# Substitutions in a minibinder against ribonuclease H

Target, ribonuclease H from Thermotogaceae: MGKYYAVKRGRCPGIYEDWQRAREQVEGFPNAEYRSFASKADALAYLRGETWRCPDFMKDTILVCVDGSYRDGVCGSGIVVCDQEGLHEFYFWTDEPDLAKMRNVAGEILAVLFAVNYALQRGAKRLVVRHDFENLDKWISGEYRTKTFLTEIYREFVDFAKRKNLHIEFEKIKAHSKDPCNERADGLAKLATERKRNVDWKLEVLRDVIRSDESN

Starting minibinder: MKKYTKKDLKKMKPKMKLLVQMETGDGTSSIYMFSYEGKLYQVEAKSYEDFEKKMLELLESVQ

Here is the predicted structure of the unmutated complex.
């Protein structure tokens, strides 16, 4: 038994540190849903509908789940970040024609660009990118040629991050595997396609930063 | 720590280039990613006005 009891469905949902109090919430309650955890962070993730555990990271590691979505000419990006401060969620969208024609693939690549910058700003040494896209890592490895502005920037920025001593790993999961972190990232990406904001990625800014660093 | 004057801030803002504004999952704030003098930064802010304040404070702290 763990130290934290997360009651997701019960008389009074929440986290309990006392089993007797938690039991009172679920005993005799129809379709009760609860689980014990050794850490409070995992208990919180369970309550948010996330069955993926935020592992006990080394202090310099960030894990992200990314997904892309496409609807009616709009690409959405969803990102779930797990770091030492917990879980964080982000989304954004673009309707730039050159990006939109890549559909949900653009959304995933843009989400990785965000994740890499997020990790750099946090001073992380290691970034693990969890995703369900078949070929996301192949542009980085060189197995796929970069033939678009987006895929060129993708490879260039990942290379830039490696020069800044960020180790980047890709963790592919099977599509429709019901991994909760990726399911949440999918939900955020779809939300983004429904919420059209005026601010798009200005990839030229990113390329300017990369090239400025190479001249130094 | 050095404090920037109003004149200093006026000189710094034109050198900033906004990359992207991304919403948090609950829609209550945004991450703003930007460049300044060839380096990337980010801040979380509730509005563009809040972003400008936090951006200037961040840039002050790293100079």
């Amino acid at each position: 038994m763990g130290k934290y009891y997360a009651v997701k469905r019960g008389r009074c949902p929440g986290i309990y540190e006392d089993w007797q109090r938690a039991r009172e919430q679920v005993e005799g309650f129809p379709n009760a849903e609860y689980r014990s955890f050794a850490s409070k962070a995992d208990a919180l993730a369970y309550l948010r509908g996330e069955t993926w555990r935020c592992p006990d990271f080394m202090k310099d590691t960030i894990l992200v789940c990314v997904d892309g979505s496409y609807r009616d000419g709009v690409c959405g990006s969803g990102i779930v970040v797990c770091d030492q401060e917990g879980l964080h969620e982000f989304y954004f969208w673009t309707d730039e024609p050159d990006l939109a024609k890549m559909r949900n693939v653009a959304g995933e690549i843009l989400a990785v660009l965000f994740a890499v910058n997020y990790a750099l700003q946090r001073g992380a040494k290691r970034l693990v990118v969890r995703h369900d896209f078949e070929n996301l890592d192949k542009w980085i490895s060189g197995e796929y040629r970069t033939k678009t502005f987006l895929t060129e920037i993708y490879r260039e920025f990942v290379d830039f991050a490696k020069r800044k001593n960020l180790h980047i790993e890709f963790e592919k999961i099977k599509a429709h595997s019901k991994d909760p972190c990726n399911e949440r990232a999918d939900g955020l990406a779809k939300l983004a396609t429904e919420r059209k904001r005026n601010v798009d990625w200005k990839l030229e800014v990113l390329r300017d930063v990369i090239r400025s660093d190479e001249s130094n | 720590m050095k404090k920037y004057t109003k004149k200093d801030l006026k000189k710094m803002k034109p050198k900033m280039k906004l990359l992207v504004q991304m919403e948090t999952g609950d829609g209550t704030s945004s991450i703003y990613m930007f460049s300044y003098e060839g380096k990337l930064y980010q801040v979380e802010a509730k509005s563009y006005e809040d972003f400008e304040k936090k951006m200037l404070e961040l840039l002050e702290s790293v100079q």

The site combines a target strand (E89 to F92), a loop (V199 to K202) and helices bearing F114, Y118, V205 and L206. The binder's first strand pairs with the target strand, while its second and third strands meet the helices. Below, positions up to 63 are the binder's, and higher ones the target's. All structures are computed, so read every binding effect as a prediction rather than a measurement.

## E23I and T28K

How do E23I and T28K affect binding?

Predicted binding strength increases greatly, and this variant becomes the parent sequence. On the first strand, I23 gives up glutamate's salt bridges to target R195 and R197, keeps the backbone hydrogen bond to Y91, and lies against Y91 and W93. Nonpolar contact with these rings may help here, but loop substitution T28K could contribute despite making no steady contact.

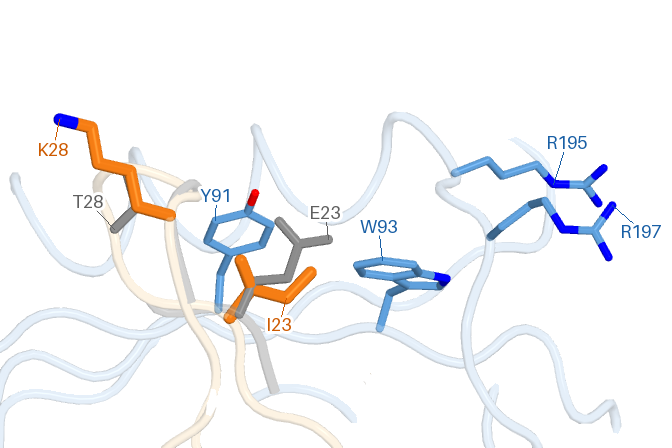
E23I and T28K, with old side chains gray, new ones orange, and target Y91, W93, R195 and R197 blue. Here and below, any dashes link polar atoms that lie close in one sampled model; a bond that most other predictions lack is treated as absent in the text.

## V20W and Q42T

Does the binder attach better after V20W and Q42T?

No, it is predicted to attach far less well. First-strand W20 keeps valine's contacts with target F92, F114 and W201 and adds L113 and L203, while third-strand position 42 now only grazes Q121. The bulky ring may displace its strand, since binder L18 loses its backbone bond to K202.

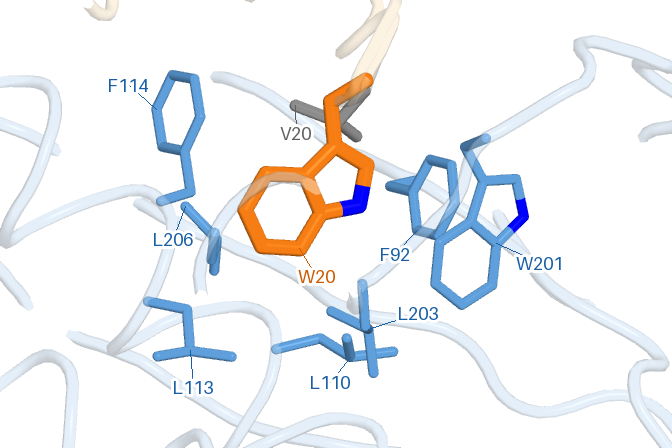
V20W with target F92, L113, F114, W201 and L203.

## L19E and M33T

Is binding stronger or weaker with L19E and M33T?

Much weaker, by prediction. In the parent sequence, first-strand L19 touches target F114, L203, V205 and L206, and second-strand M33 touches F114, N117 and Y118. The variant cannot be placed reliably, but a charge and a short polar group probably suit this largely hydrophobic surface poorly.

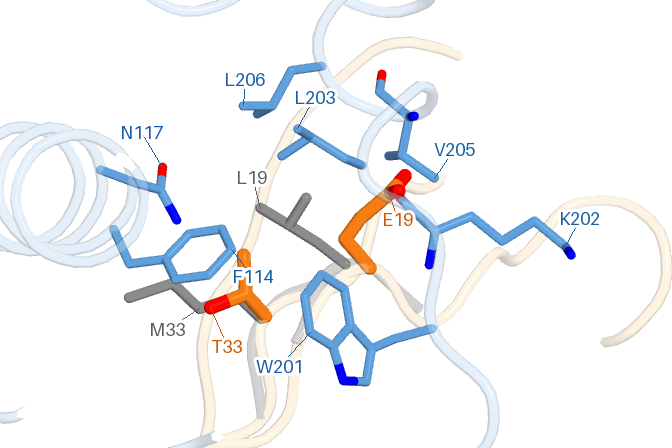
L19E and M33T overlaid on the parent pose, with target F114, N117, V205 and L206.

## V20Q and Q42E

What do V20Q and Q42E do to binding?

Computed binding strength decreases. Q20 loses valine's contact with target F114, while E42 gains a salt bridge to R122. The cost of putting a polar amide among aromatic rings may outweigh that pairing.

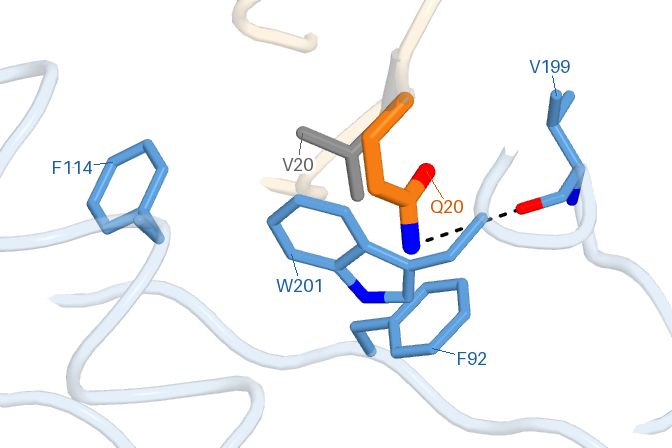
V20Q with target F92, F114, V199 and W201.

## K17Q and I23S

Do K17Q and I23S improve attachment?

No, modelled attachment is far poorer. First-strand Q17 still touches target V205 but lacks lysine's salt bridge to D208. Small, polar S23 keeps the backbone bond to Y91 without reaching W93. Either loss could matter.

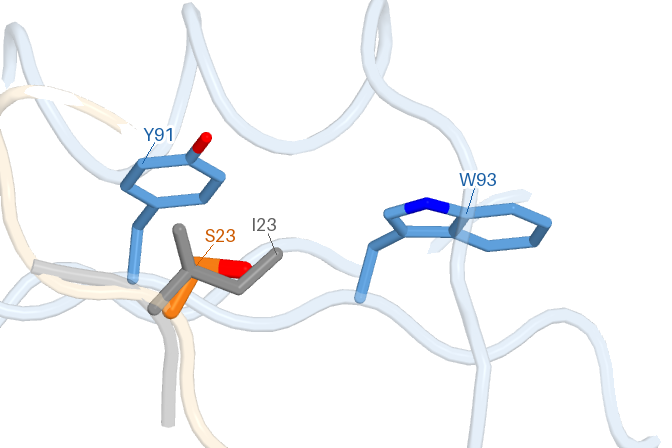
I23S with target Y91 and W93.

## M12I and I23P

With M12I and I23P, is binding stronger or weaker?

The prediction is much weaker, with no dependable bound arrangement. M12, in the first helix, has no steady target contact, whereas I23 bonds to the backbone of target Y91. Proline may strain the strand in this sequence, or M12I may disturb the fold; the two effects cannot be separated.

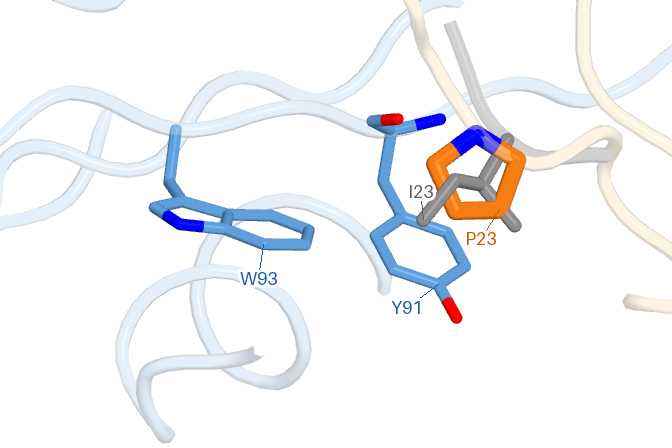
I23P overlaid on the parent pose, with target Y91 and W93.

## I23Q and I31V

What is the impact of I23Q and I31V?

Predicted binding strength falls sharply. Q23 keeps target Y91 but loses W93, and second-strand V31 keeps F90 while trading Y118 for F114. Binder K17 also loses its salt bridge, so the cost may be spread across the interface.

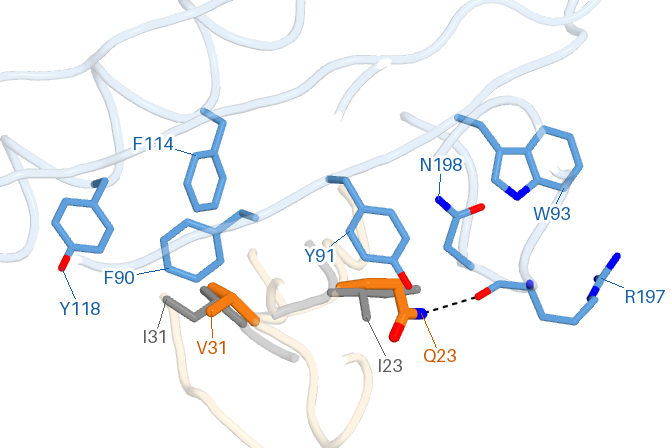
I23Q and I31V with target F90, Y91, W93, F114 and Y118.

## I23V and G25P

Does the binder hold on better with I23V and G25P?

No, it is expected to hold less well. The shorter V23 misses target W93. In the loop, P25 touches E89 and L188 but loses glycine's backbone hydrogen bond to E89, plausibly because proline has no amide hydrogen to donate.

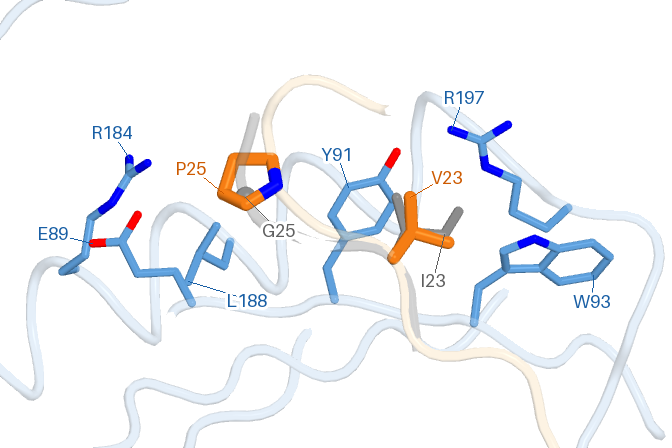
I23V and G25P with target E89, Y91, W93 and L188.

## M22A and L56V

Do M22A and L56V make binding stronger or weaker?

Stronger, as modelled, and this variant becomes the parent sequence. First-strand A22 keeps methionine's contacts with target F92 and F114 but drops F90. The backbone bond to K202 moves from binder L18 to L19, so a smaller side chain may let the strand settle differently. Position 56, in the second helix, makes no steady contact before or after, and neither substitution can be credited alone.

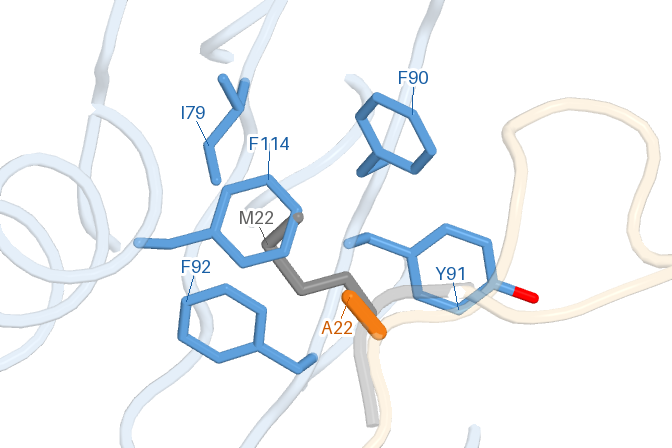
M22A with target F90, F92 and F114.

## Q21E and Q42M

How does binding respond to Q21E and Q42M?

Predicted strength is essentially unaffected, so the parent sequence stays. First-strand E21 exchanges contact with target V199 for a salt bridge to R197, and M42 adds R122 to its contacts with Y118 and Q121. These gains bring no evident net benefit.

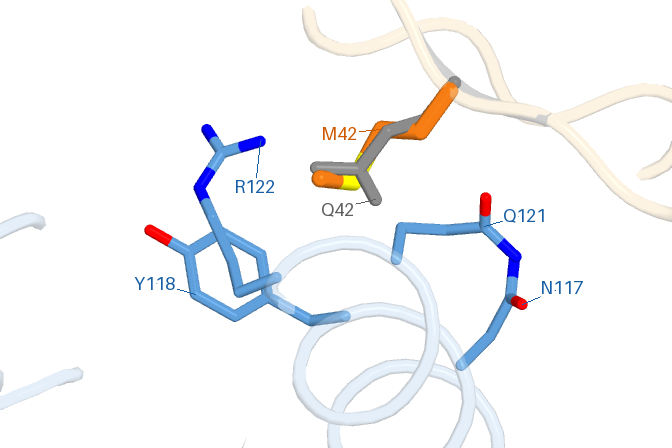
Q42M with target Y118, Q121 and R122.

## I23E and M33Q

Is attachment better after I23E and M33Q?

No, it is computed to be about as before. In this parent sequence I23 touches only target Y91; E23 adds W93 and a salt bridge to R197. Q33 loses Y118 but hydrogen-bonds to N117 and the F114 backbone. The polar gains may offset lost nonpolar contact, and isoleucine appears dispensable at 23 in this setting.

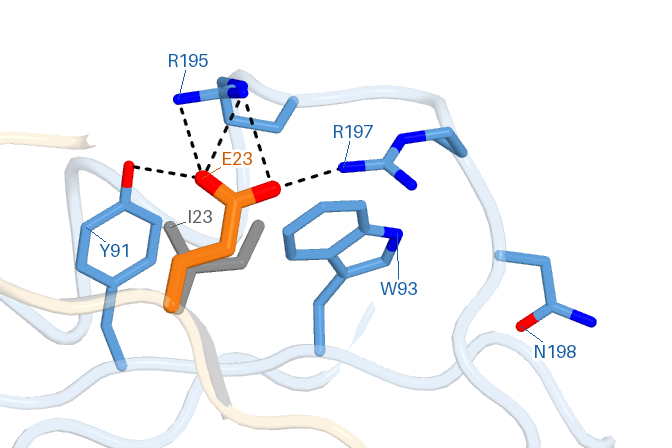
I23E with target Y91, W93 and R197.

## L19G and M33Y

Is the L19G and M33Y variant a stronger or weaker binder?

Far weaker, in the prediction. G19 retains the backbone bond to target K202 but has no side chain to meet W201, V205 and L206. Y33 stays against F114 and N117 and bonds to the Y118 backbone. Losing leucine's hydrophobic contacts seems the likelier cause.

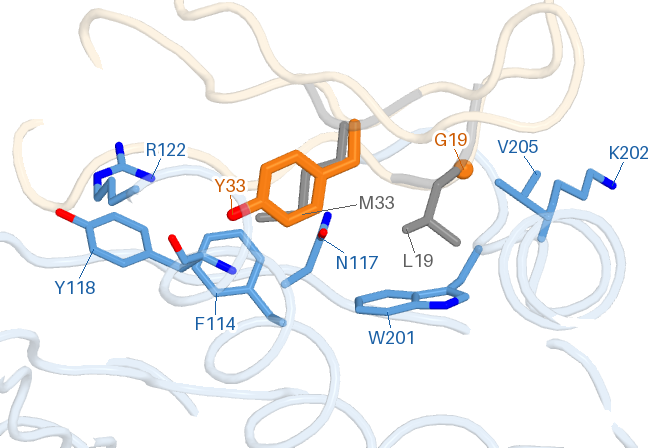
L19G and M33Y with target F114, Y118, W201 and V205.

## Q42M and E57K

What effect do Q42M and E57K have?

Modelled binding strength is about unchanged. M42 again adds target R122, while second-helix position 57 makes no steady contact with either charge. Methionine and glutamine, similar in length, seem interchangeable at 42.

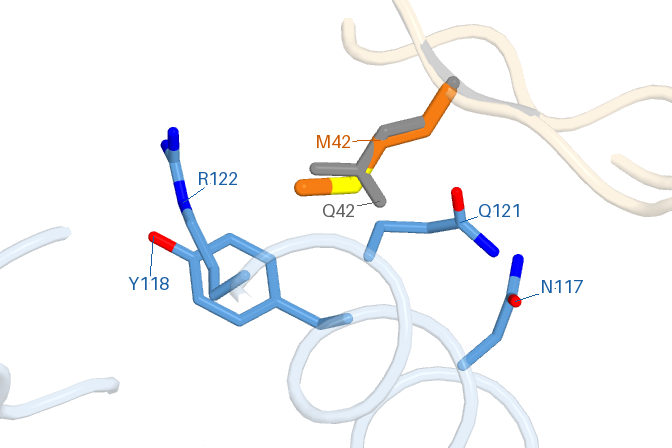
Q42M with target N117, Y118, Q121 and R122.

## L18E and I31F

Does the binder attach better with L18E and I31F?

No, predicted attachment is far worse, and the variant's placement is uncertain. In the parent sequence, first-strand L18 only brushes target K202 and V205, while I31 sits among F90, F114 and Y118. Phenylalanine might crowd that cluster, or glutamate might unsettle the first strand.

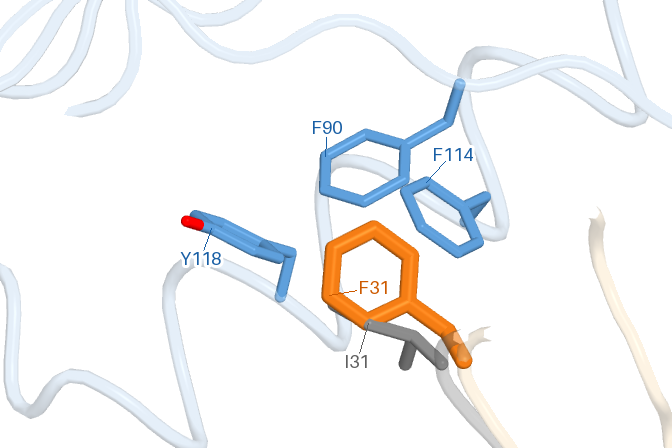
I31F overlaid on the parent pose, with target F90, F114 and Y118.

## L19Y and Y41Q

Do L19Y and Y41Q strengthen or weaken binding?

Neither; predicted binding is about equal. Y19 keeps target V205 and L206, trades W201 for L203, and hydrogen-bonds to the F114 backbone. Its ring probably replaces leucine's hydrophobic bulk. Third-strand position 41 has only glancing contact in either form.

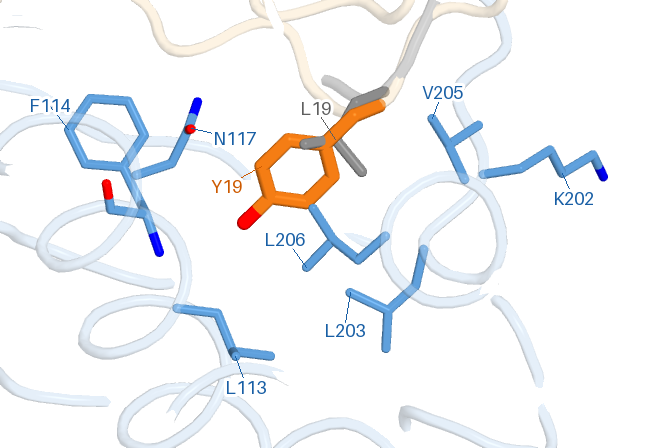
L19Y with target F114, L203, V205 and L206.

## Q21R and Q42R

How do Q21R and Q42R change binding?

Expected binding strength decreases. R21 swaps contact with target V199 for a hydrogen bond to N198. R42 keeps Y118 and Q121 but brings its positive charge close to R122, so repulsion may contribute.

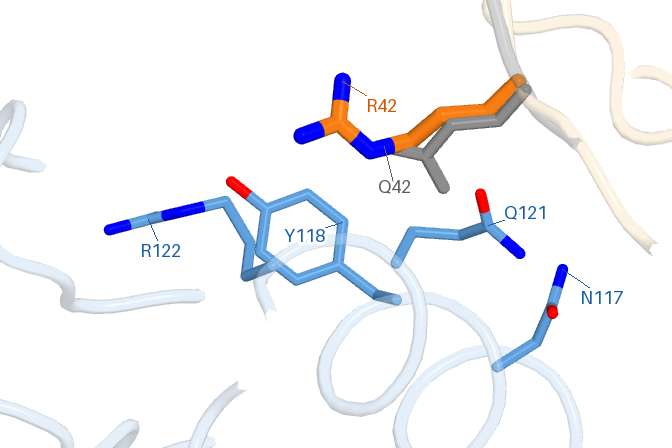
Q42R with target Y118, Q121 and R122.

## L19K and Q21R

Is the target held better after L19K and Q21R?

No, the computed hold is much poorer. K19 loses leucine's contacts with target W201, V205 and L206 and the backbone bond to K202, merely skimming D200. R21 makes only faint contacts. A charged side chain at 19 probably fits the hydrophobic patch badly.

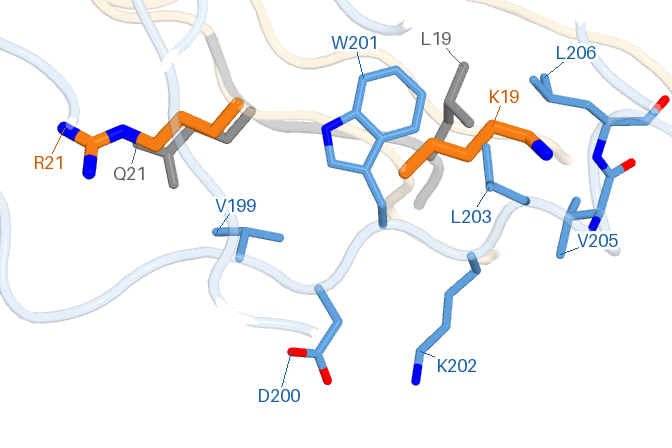
L19K and Q21R with target V199, D200, W201, V205 and L206.

## I23P and I31L

Is binding stronger or weaker after I23P and I31L?

Neither; the prediction is about equal. P23 keeps a backbone bond to target Y91, presumably through its carbonyl, and L31 meets F90, F114 and Y118 as isoleucine does. Proline is tolerated here, unlike in the M12I variant of the earlier parent sequence, and the contacts do not explain the difference.

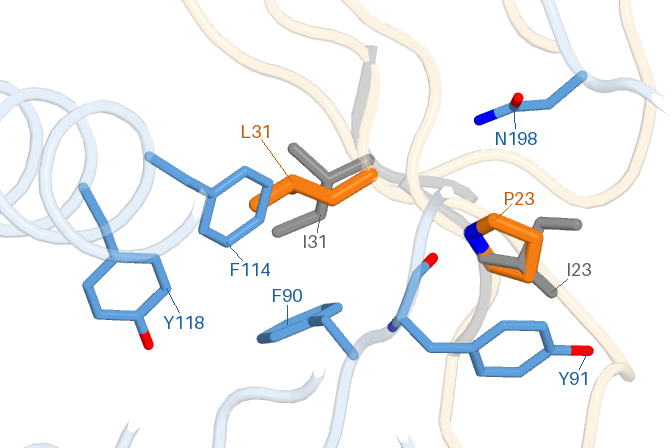
I23P and I31L with target F90, Y91, F114 and Y118.

## The resulting design

The best-ranked sequence: MKKYTKKDLKKMKPKMKLLVQAITGDGKSSIYMFSYEGKLYQVEAKSYEDFEKKMVELLESVQ

It carries M22A, E23I, T28K and L56V. Its interface is confidently modelled, and it is predicted to bind far better than the start.

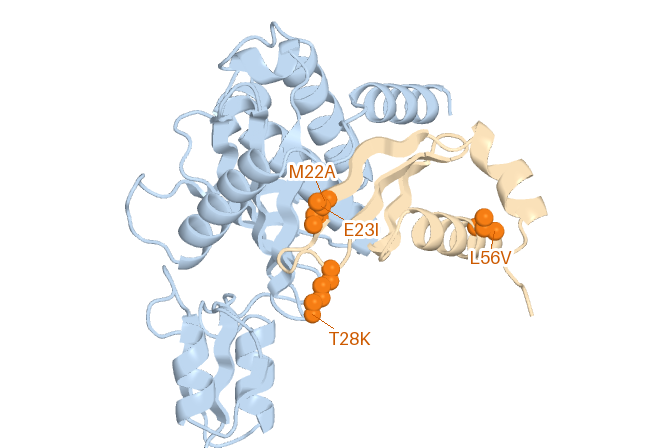
The final complex, with the target pale blue, the binder pale orange and side chains that differ from the start as orange spheres.

## What does this target want from a binder?

The predictions favor a first strand whose backbone bonds to target Y91 and K202, followed by G25 bonding to E89. Binder position 19 needs hydrophobic bulk against V205 and L206: leucine or tyrosine serves, whereas variants with glycine or a charge fare much worse. Compact V20 and A22 suit the aromatic surface, as does isoleucine or leucine at 31. K17 pairs with target D208, and M33 covers F114 and Y118.

Isoleucine is a sound choice at 23, although glutamate and proline are tolerated in some combinations. Position 42 accepts neutral glutamine or methionine. The predictions discourage tryptophan or glutamine at 20, proline at 25, phenylalanine at 31 and arginine at 42. Because every variant pairs two substitutions, each of these single-position preferences remains an inference.